# Fitting a minibinder to a periplasmic heavy metal sensor

Let's begin with the surface our binder covers. It is mostly helical, with exposed nonpolar side chains, scattered charges and a short glycine-rich loop. It belongs to a periplasmic heavy metal sensor from an Acidobacteriota bacterium.

Here is the target, possibly one domain of the protein: MNKLLLVGFAWTTFLTSGLQHPASGQHQHTAPRTPSQAGEAQAAHHSFLDQERAAIERGEGFGMAMVADRNGYPGPKHVLELTAELQLTPEQQTAIEKLFAQMKAEALARGKELLLAEAQLDQMFAEGRPEPELQQQTNRVASLRGELRWVHLSAHLAARKLLTPQQLATYQHFRYAAHSVAPAFGAIE

And here is the starting binder, two helices in 65 residues: MSDMEEFRMMMMMYILANAMIDRYEREERERKKRRRRASREEREMYRMLKRMRKPLKRFVEIYAW

Folding the sequences together gives this model.
């Protein structure tokens, strides 16, 4: 919370305009005040899209499972990064490594399908394909995005099952309480 | 705001903060060549962006997977 407020304050100061507007994306409805700021924001947007595509190509979640992590369902890679802090047993470490490898393989496969489907939709518009075909491909893309997100979400669900309640509380501690209104059931320290 | 919207906002902020830091540092080299100084406001903004970069990076890395 406090870190988000500080970042929001910095953006407000930089743009000298209110970024407290609609929930659908504060940047979508607010124009930068100067030409150099507009060019920089546009370049950042292009870089964002490139980073999103690259993350999908690498099998990374790019925030898709944030809702799981912040609600007590840790990501397998982040669990491994805290192996010593969580005092993972060798059996837990092996199971989490296998879970991460399986998740990454599925994410790579679904991500490749998604990116190809996006490219196909672009080509179909360029070719002027019939509307029913465009709609069908649009639905295919949406389904693939849901499948890819579920690969990451389900890996978080599985990772939680492999940890003790004390390990889960320690995980939350190292990830920080600033991001959660900790449920009374999961709070520790 | 949804978690995806929050992540996208924080990632955008991280990307833009890095771009602004890089621009300031490029401009500082040019100012040194011309024996000029950044304004107090520019220096203060640079320091604030540098302080925020680590928390932003941590946020996006925490939720990358």
């Amino acid at each position: 919370m406090n870190k988000l407020l500080l970042v929001g304050f910095a953006w407000t100061t930089f743009l000298t305009s209110g970024l407290q507007h609609p929930a659908s994306g504060q940047h979508q409805h607010t124009a930068p005040r100067t030409p150099s700021q507009a060019g920089e924001a546009q370049a950042a947007h292009h870089s964002f899209l490139d980073q999103e595509r690259a993350a999908i190509e690498r099998g990374e979640g790019f925030g898709m499972a944030m809702v799981a992590d912040r609600n007590g369902y840790p990501g397998p890679k982040h669990v491994l990064e805290l192996t010593a802090e969580l005092q993972l047993t060798p059996e837990q470490q092996t199971a989490i490594e296998k879970l991460f490898a399986q998740m990454k393989a599925e994410a790579l496969a679904r991500g490749k399908e998604l990116l190809l489907a996006e490219a196909q939709l672009d080509q179909m518009f360029a070719e002027g394909r019939p509307e029913p075909e465009l709609q069908q491909q649009t639905n295919r893309v949406a389904s693939l995005r849901g499948e890819l997100r579920w690969v990451h979400l389900s890996a978080h669900l599985a990772a939680r099952k492999l940890l003790t309640p004390q390990q889960l509380a320690t995980y939350q501690h190292f990830r920080y309480a600033a991001h959660s209104v900790a449920p009374a059931f999961g709070a520790i320290e | 705001m949804s978690d995806m919207e929050e992540f996208r906002m924080m990632m955008m902020m991280y990307i833009l903060a890095n771009a602004m830091i890089d621009r300031y540092e490029r401009e500082e080299r040019e100012r040194k060549k011309r024996r000029r100084r950044a304004s107090r406001e520019e220096r203060e903004m640079y320091r604030m962006l540098k302080r925020m970069r680590k928390p932003l990076k941590r946020f996006v890395e925490i939720y990358a997977w």

The structures and binding effects we discuss are all computed, not measured. Each mutant carries one binder substitution and is compared with the reference, the best design so far.

## 1. Tyrosine 63 to methionine

Tyr63, in the binder's second helix, touches target Met66, Asp69, Arg70 and His179. With methionine, predicted affinity decreases. The Met66 contact and a backbone hydrogen bond to target Gly63 survive, but the slimmer side chain apparently cannot cover the same surface.

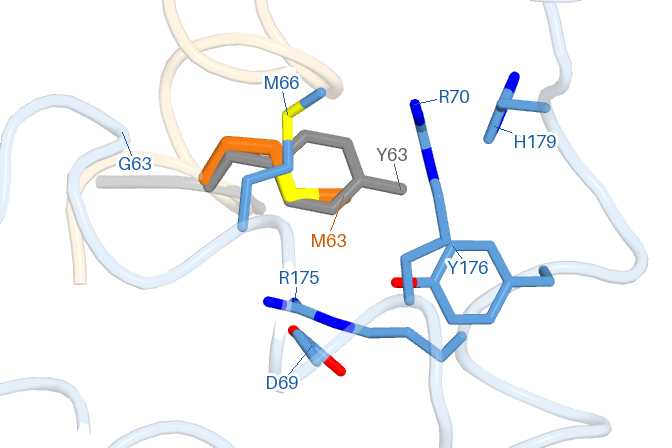
Tyrosine 63 (gray) to methionine (orange), with target residues in blue, including Met66, Asp69 and Arg70. Here and below, any dashes link polar atoms that lie close in one sampled model; some don't hold up in repeat predictions, and the text doesn't count them.

## 2. Tryptophan 65 to asparagine

The binder's last residue lies against target residues including Glu60, Lys77, His78 and Phe100. The mutant is predicted to bind better and becomes the reference. Asparagine only grazes the target, so contacts don't explain the gain; perhaps accommodating the bulky ring carries a cost.

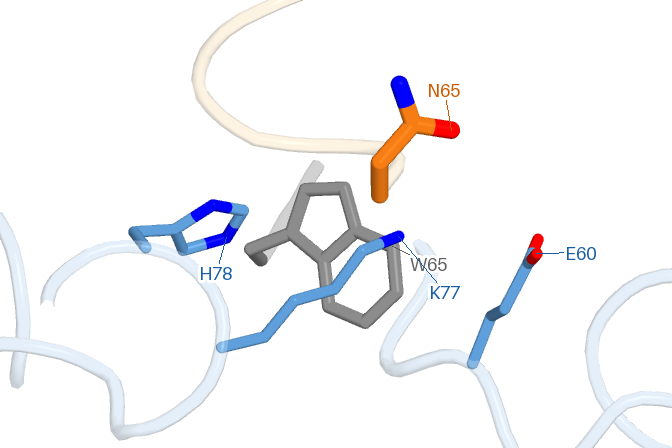
Tryptophan 65 to asparagine near target Glu60, Lys77 and His78, with the old binder overlaid on the new pose.

## 3. Leucine 56 to tryptophan

Leu56, in the second helix, just brushes target Leu4. With tryptophan, computed binding is about the same, so leucine stays. The ring reaches target Trp11, but a new contact need not bring a benefit.

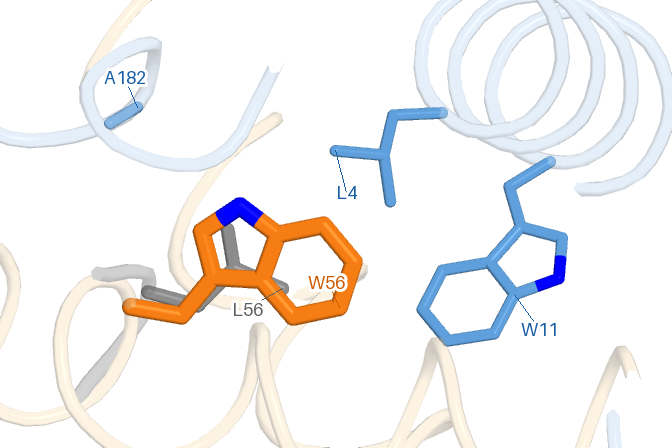
Leucine 56 to tryptophan, beside target Leu4 and Trp11.

## 4. Methionine 12 to phenylalanine

On the first helix, Met12 rests against target Ala44, His45 and Phe48. Phenylalanine outperforms it in silico, and we carry it forward. The ring keeps Ala44 and His45, while binder Arg8 regains a salt bridge to target Glu52. A more rigid side chain may seat this helix better.

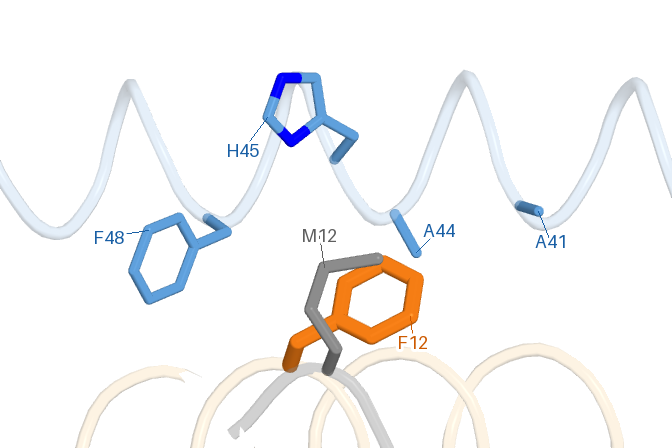
Methionine 12 to phenylalanine, with target Ala44, His45 and Phe48.

## 5. Methionine 11 to lysine

Next door, Met11 touches target Phe48 and Phe62. Predicted affinity holds steady with lysine, and the reference stands. Lysine keeps both contacts and hydrogen-bonds to target Gln51, which may only repay the cost of partly burying a charge.

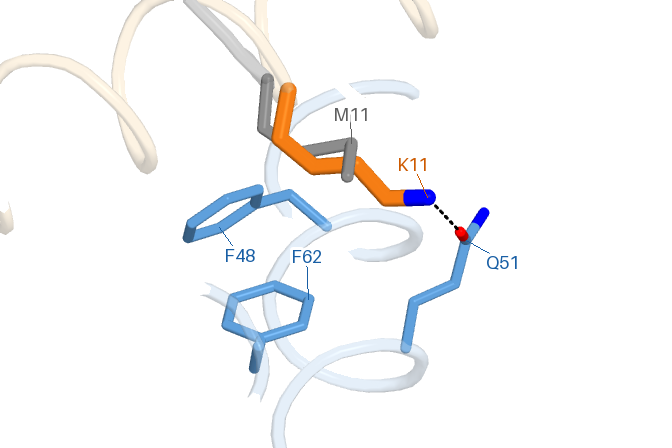
Methionine 11 to lysine, among target Phe48, Gln51 and Phe62.

## 6. Phenylalanine 59 to lysine

Phe59 leans from the second helix onto target Met66. This substitution is expected to hurt. Lysine finds no lasting partner and the binder shifts, suggesting that the nonpolar ring helps position the helix.

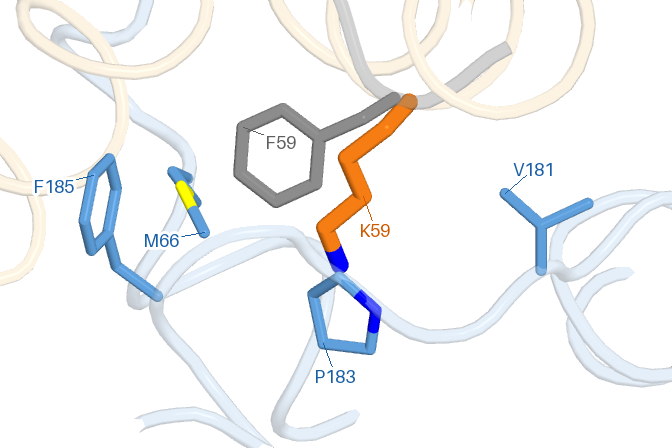
Phenylalanine 59 to lysine, near target Met66 and Val181.

## 7. Alanine 19 to isoleucine

Ala19, on the first helix, hardly reaches target Glu40. With isoleucine, computed binding goes up, giving us a new reference. Ile19 meets target Glu40, Ala43 and Ala44, probably filling space that alanine leaves empty. Binder Met20 also gains contact with target Trp11.

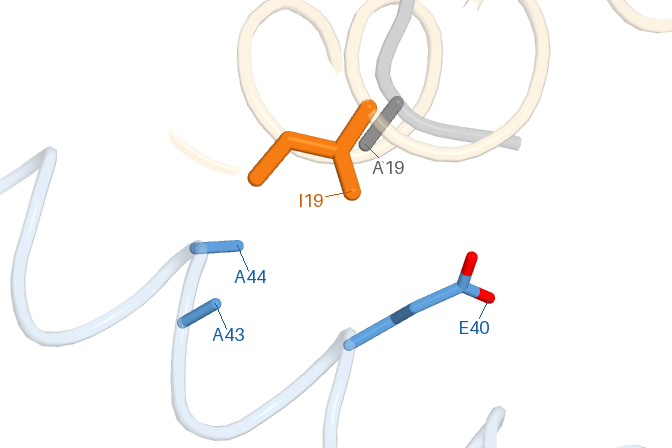
Alanine 19 to isoleucine, facing target Glu40, Ala43 and Ala44.

## 8. Methionine 48 to phenylalanine

Met48, in the second helix, skims target Trp11. The mutant performs about equally in silico and is set aside. Phenylalanine engages target Val7 and Trp11, but binder Leu56 loses target Leu4, possibly an even trade.

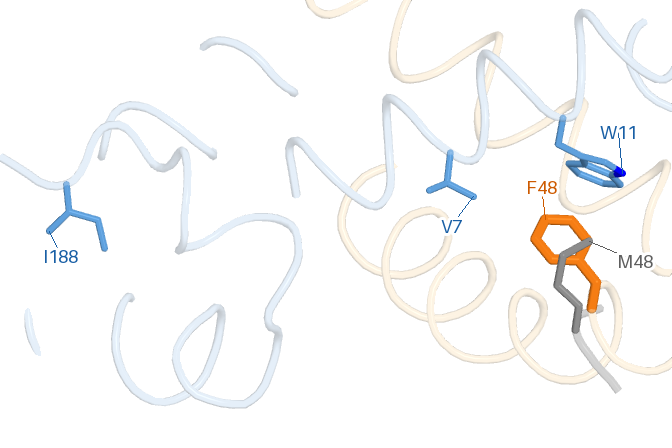
Methionine 48 to phenylalanine, with target Val7 and Trp11.

## 9. Glutamate 42 to arginine

Glu42, early in the second helix, has no consistent contact with the target. With arginine, predicted affinity decreases sharply. The binder can no longer be placed reliably, so we have no contacts to interpret. Reversing a charge in an already arginine-rich stretch might destabilize the binder.

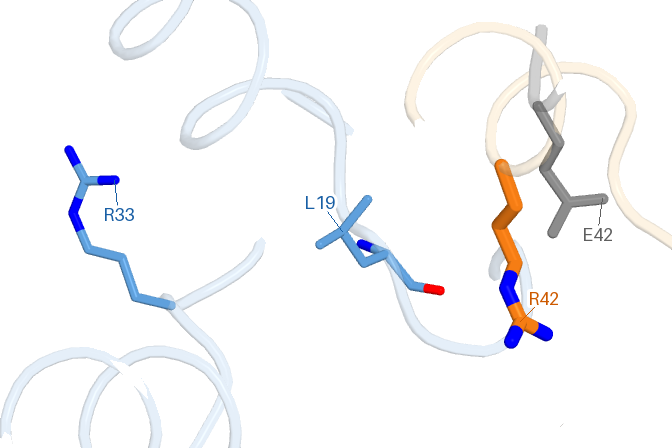
Glutamate 42 to arginine, with target Leu19 and Arg33.

## 10. Proline 55 to tryptophan

Pro55 sits within the second helix, against target Ala184. Tryptophan is expected to make little difference, so proline remains. The ring finds target Lys3, Leu4 and Ala182, but binder Met9, Met10 and Leu56 lose contacts, which may cancel any gain.

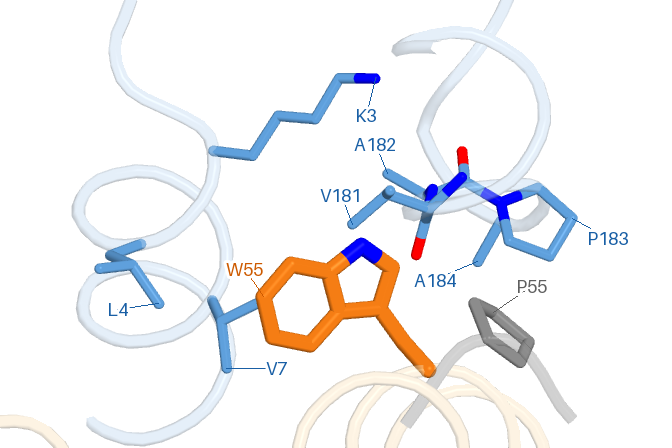
Proline 55 to tryptophan, near target Lys3, Leu4, Ala182 and Ala184.

## 11. Methionine 13 to leucine

Met13, on the first helix, covers target Gly8. Computed binding hardly moves, and we keep methionine. Leucine touches target Gly8 and Trp11; either nonpolar side chain seems adequate.

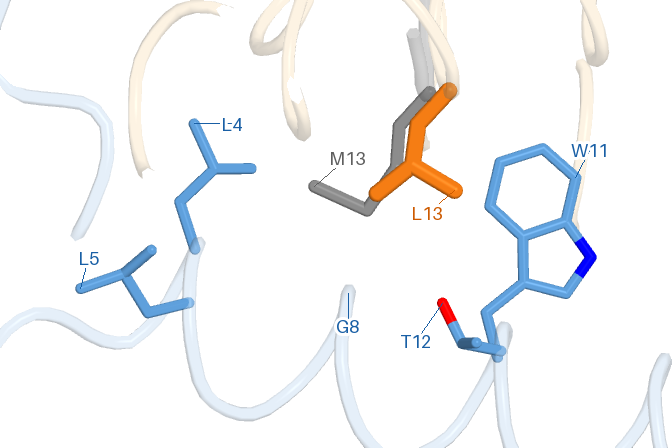
Methionine 13 to leucine, beside target Gly8 and Trp11.

## 12. Isoleucine 15 to proline

Ile15 nestles among target Ala44, Ser47, Phe48 and Gln51. The mutant is predicted to bind far worse, and no dependable arrangement of the complex emerges. Proline lacks the backbone hydrogen that a helix needs, so it probably distorts the first helix while removing a well-fitted side chain.

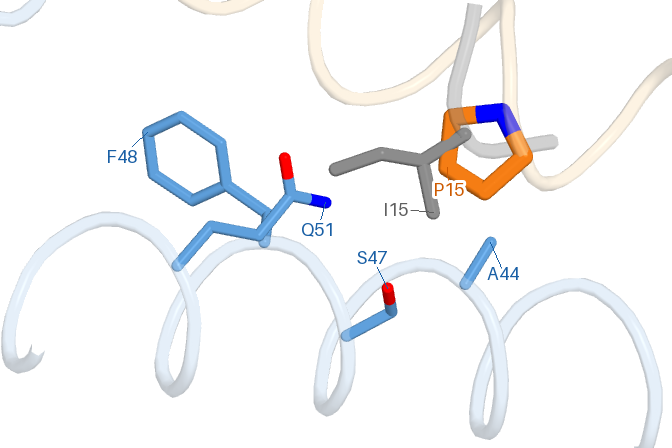
Isoleucine 15 to proline, with target Ala44, Ser47, Phe48 and Gln51.

## 13. Tyrosine 63 to leucine

In the present reference, Tyr63 contacts target Met66 and Asp69. Leucine underperforms in silico. Like methionine, it retains Met66 and the backbone bond to target Gly63 but misses Asp69. Nonpolar character alone seems insufficient; tyrosine's reach or its hydroxyl may matter.

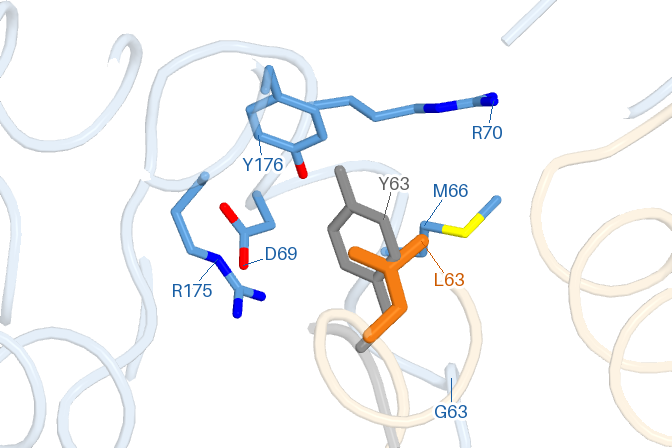
Tyrosine 63 to leucine, near target Gly63, Met66 and Asp69.

## 14. Arginine 31 to glutamate

Arg31, late in the first helix, has no regular partner on the target. With glutamate, computed binding goes down steeply. Glu31 reaches target Arg33, seemingly a good charge match, while binder Met20 loses target Trp11. These contacts don't explain so large a drop.

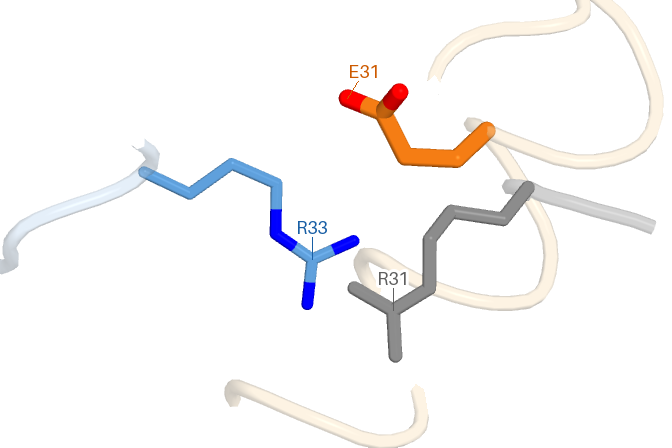
Arginine 31 to glutamate, with target Arg33.

## 15. Phenylalanine 7 to glutamine

Phe7, on the first helix, lies over the target loop at Phe62 and Gly63. This substitution is expected to hurt badly. Glutamine touches target Met66 instead, the binder moves, and its Asp3 and Glu6 lose Met66. The ring probably anchors this end in a way a flexible, polar side chain cannot.

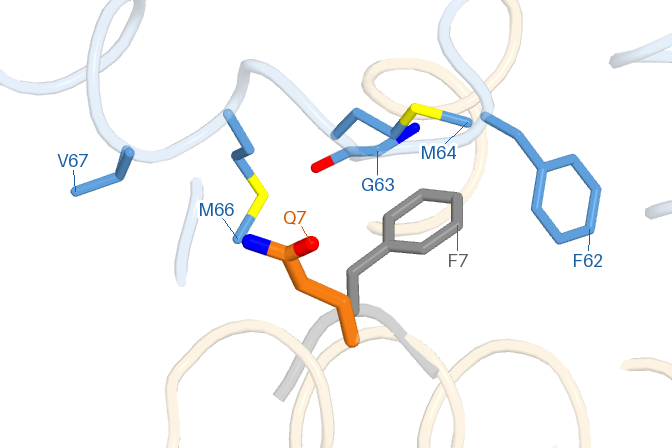
Phenylalanine 7 to glutamine, beside target Phe62, Gly63 and Met66.

## 16. Leucine 49 to alanine

Leu49, in the second helix, meets target Trp11. Predicted affinity is essentially unchanged, and leucine stays. Alanine still touches Trp11, as binder Ala17 now does, so neighbors may compensate for the lost bulk.

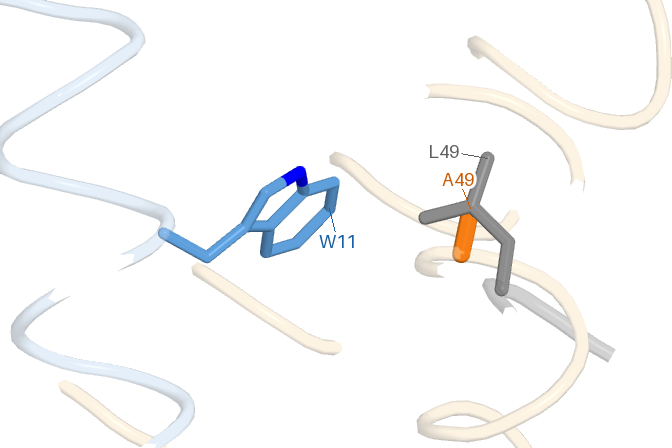
Leucine 49 to alanine, next to target Trp11.

## 17. Aspartate 3 to threonine

Near the binder's start, Asp3 touches target Met66 and Val67 and hydrogen-bonds to the Val67 backbone. The mutant is predicted to bind about as well and is not adopted. Threonine loses that bond but keeps both neighbors and adds target Arg70, suggesting the bond is replaceable.

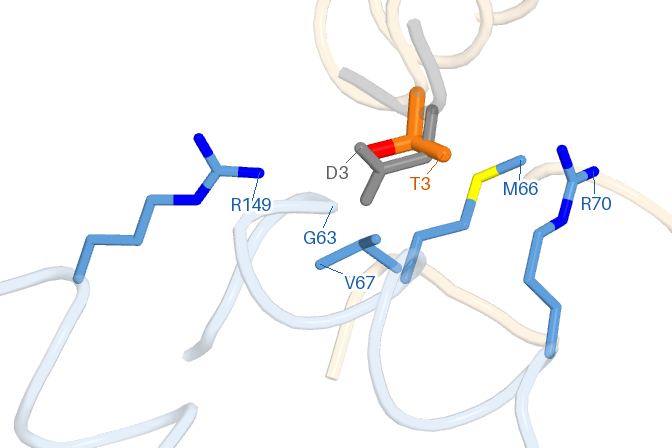
Aspartate 3 to threonine, with target Met66, Val67 and Arg70.

## 18. Methionine 10 to valine

Met10 extends from the first helix to target Leu4 and Leu5. Computed binding stays level, and the reference is retained. The shorter valine makes no persistent contact, so this patch probably contributes little through position 10.

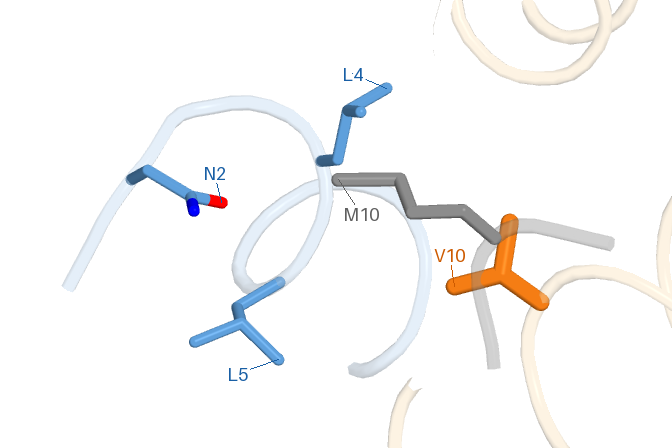
Methionine 10 to valine, near target Leu4 and Leu5.

## What this target wants

Our best design overall is: MSDMEEFRMMMFMYILANIMIDRYEREERERKKRRRRASREEREMYRMLKRMRKPLKRFVEIYAN

It combines tryptophan 65 to asparagine, methionine 12 to phenylalanine and alanine 19 to isoleucine. It is predicted to bind far better than the start, with a confidently modelled interface.

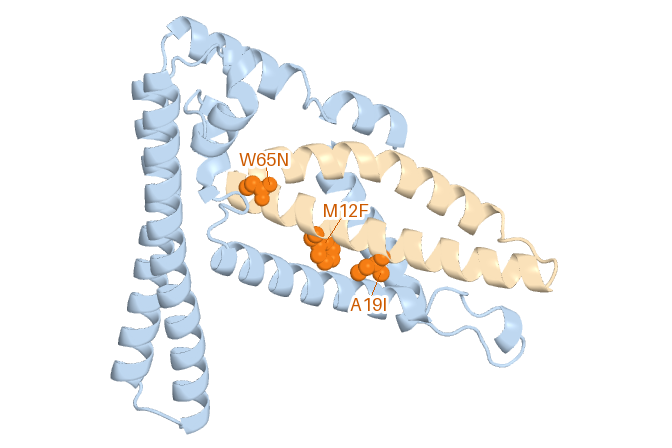
The final complex, with the target pale blue, the binder pale orange and the substituted side chains as orange spheres.

The predictions favor an unbroken first helix with a well-filled nonpolar face. Binder Phe7 covers the target loop at Phe62, while Phe12, Ile15 and Ile19 line the target helix around Ala44. On the second helix, they favor aromatic rings at 59 and 63, both against target Met66, followed by a small polar asparagine rather than tryptophan at 65.

They are largely indifferent to the substitutions tried at binder positions 3, 10, 11, 13, 48, 49, 55 and 56, including extra bulk near target Trp11. And they warn against proline at 15, polar replacements at 7 and 59, losing the ring at 63, and reversing the charges at 31 and 42, even though neither original residue steadily touches the target.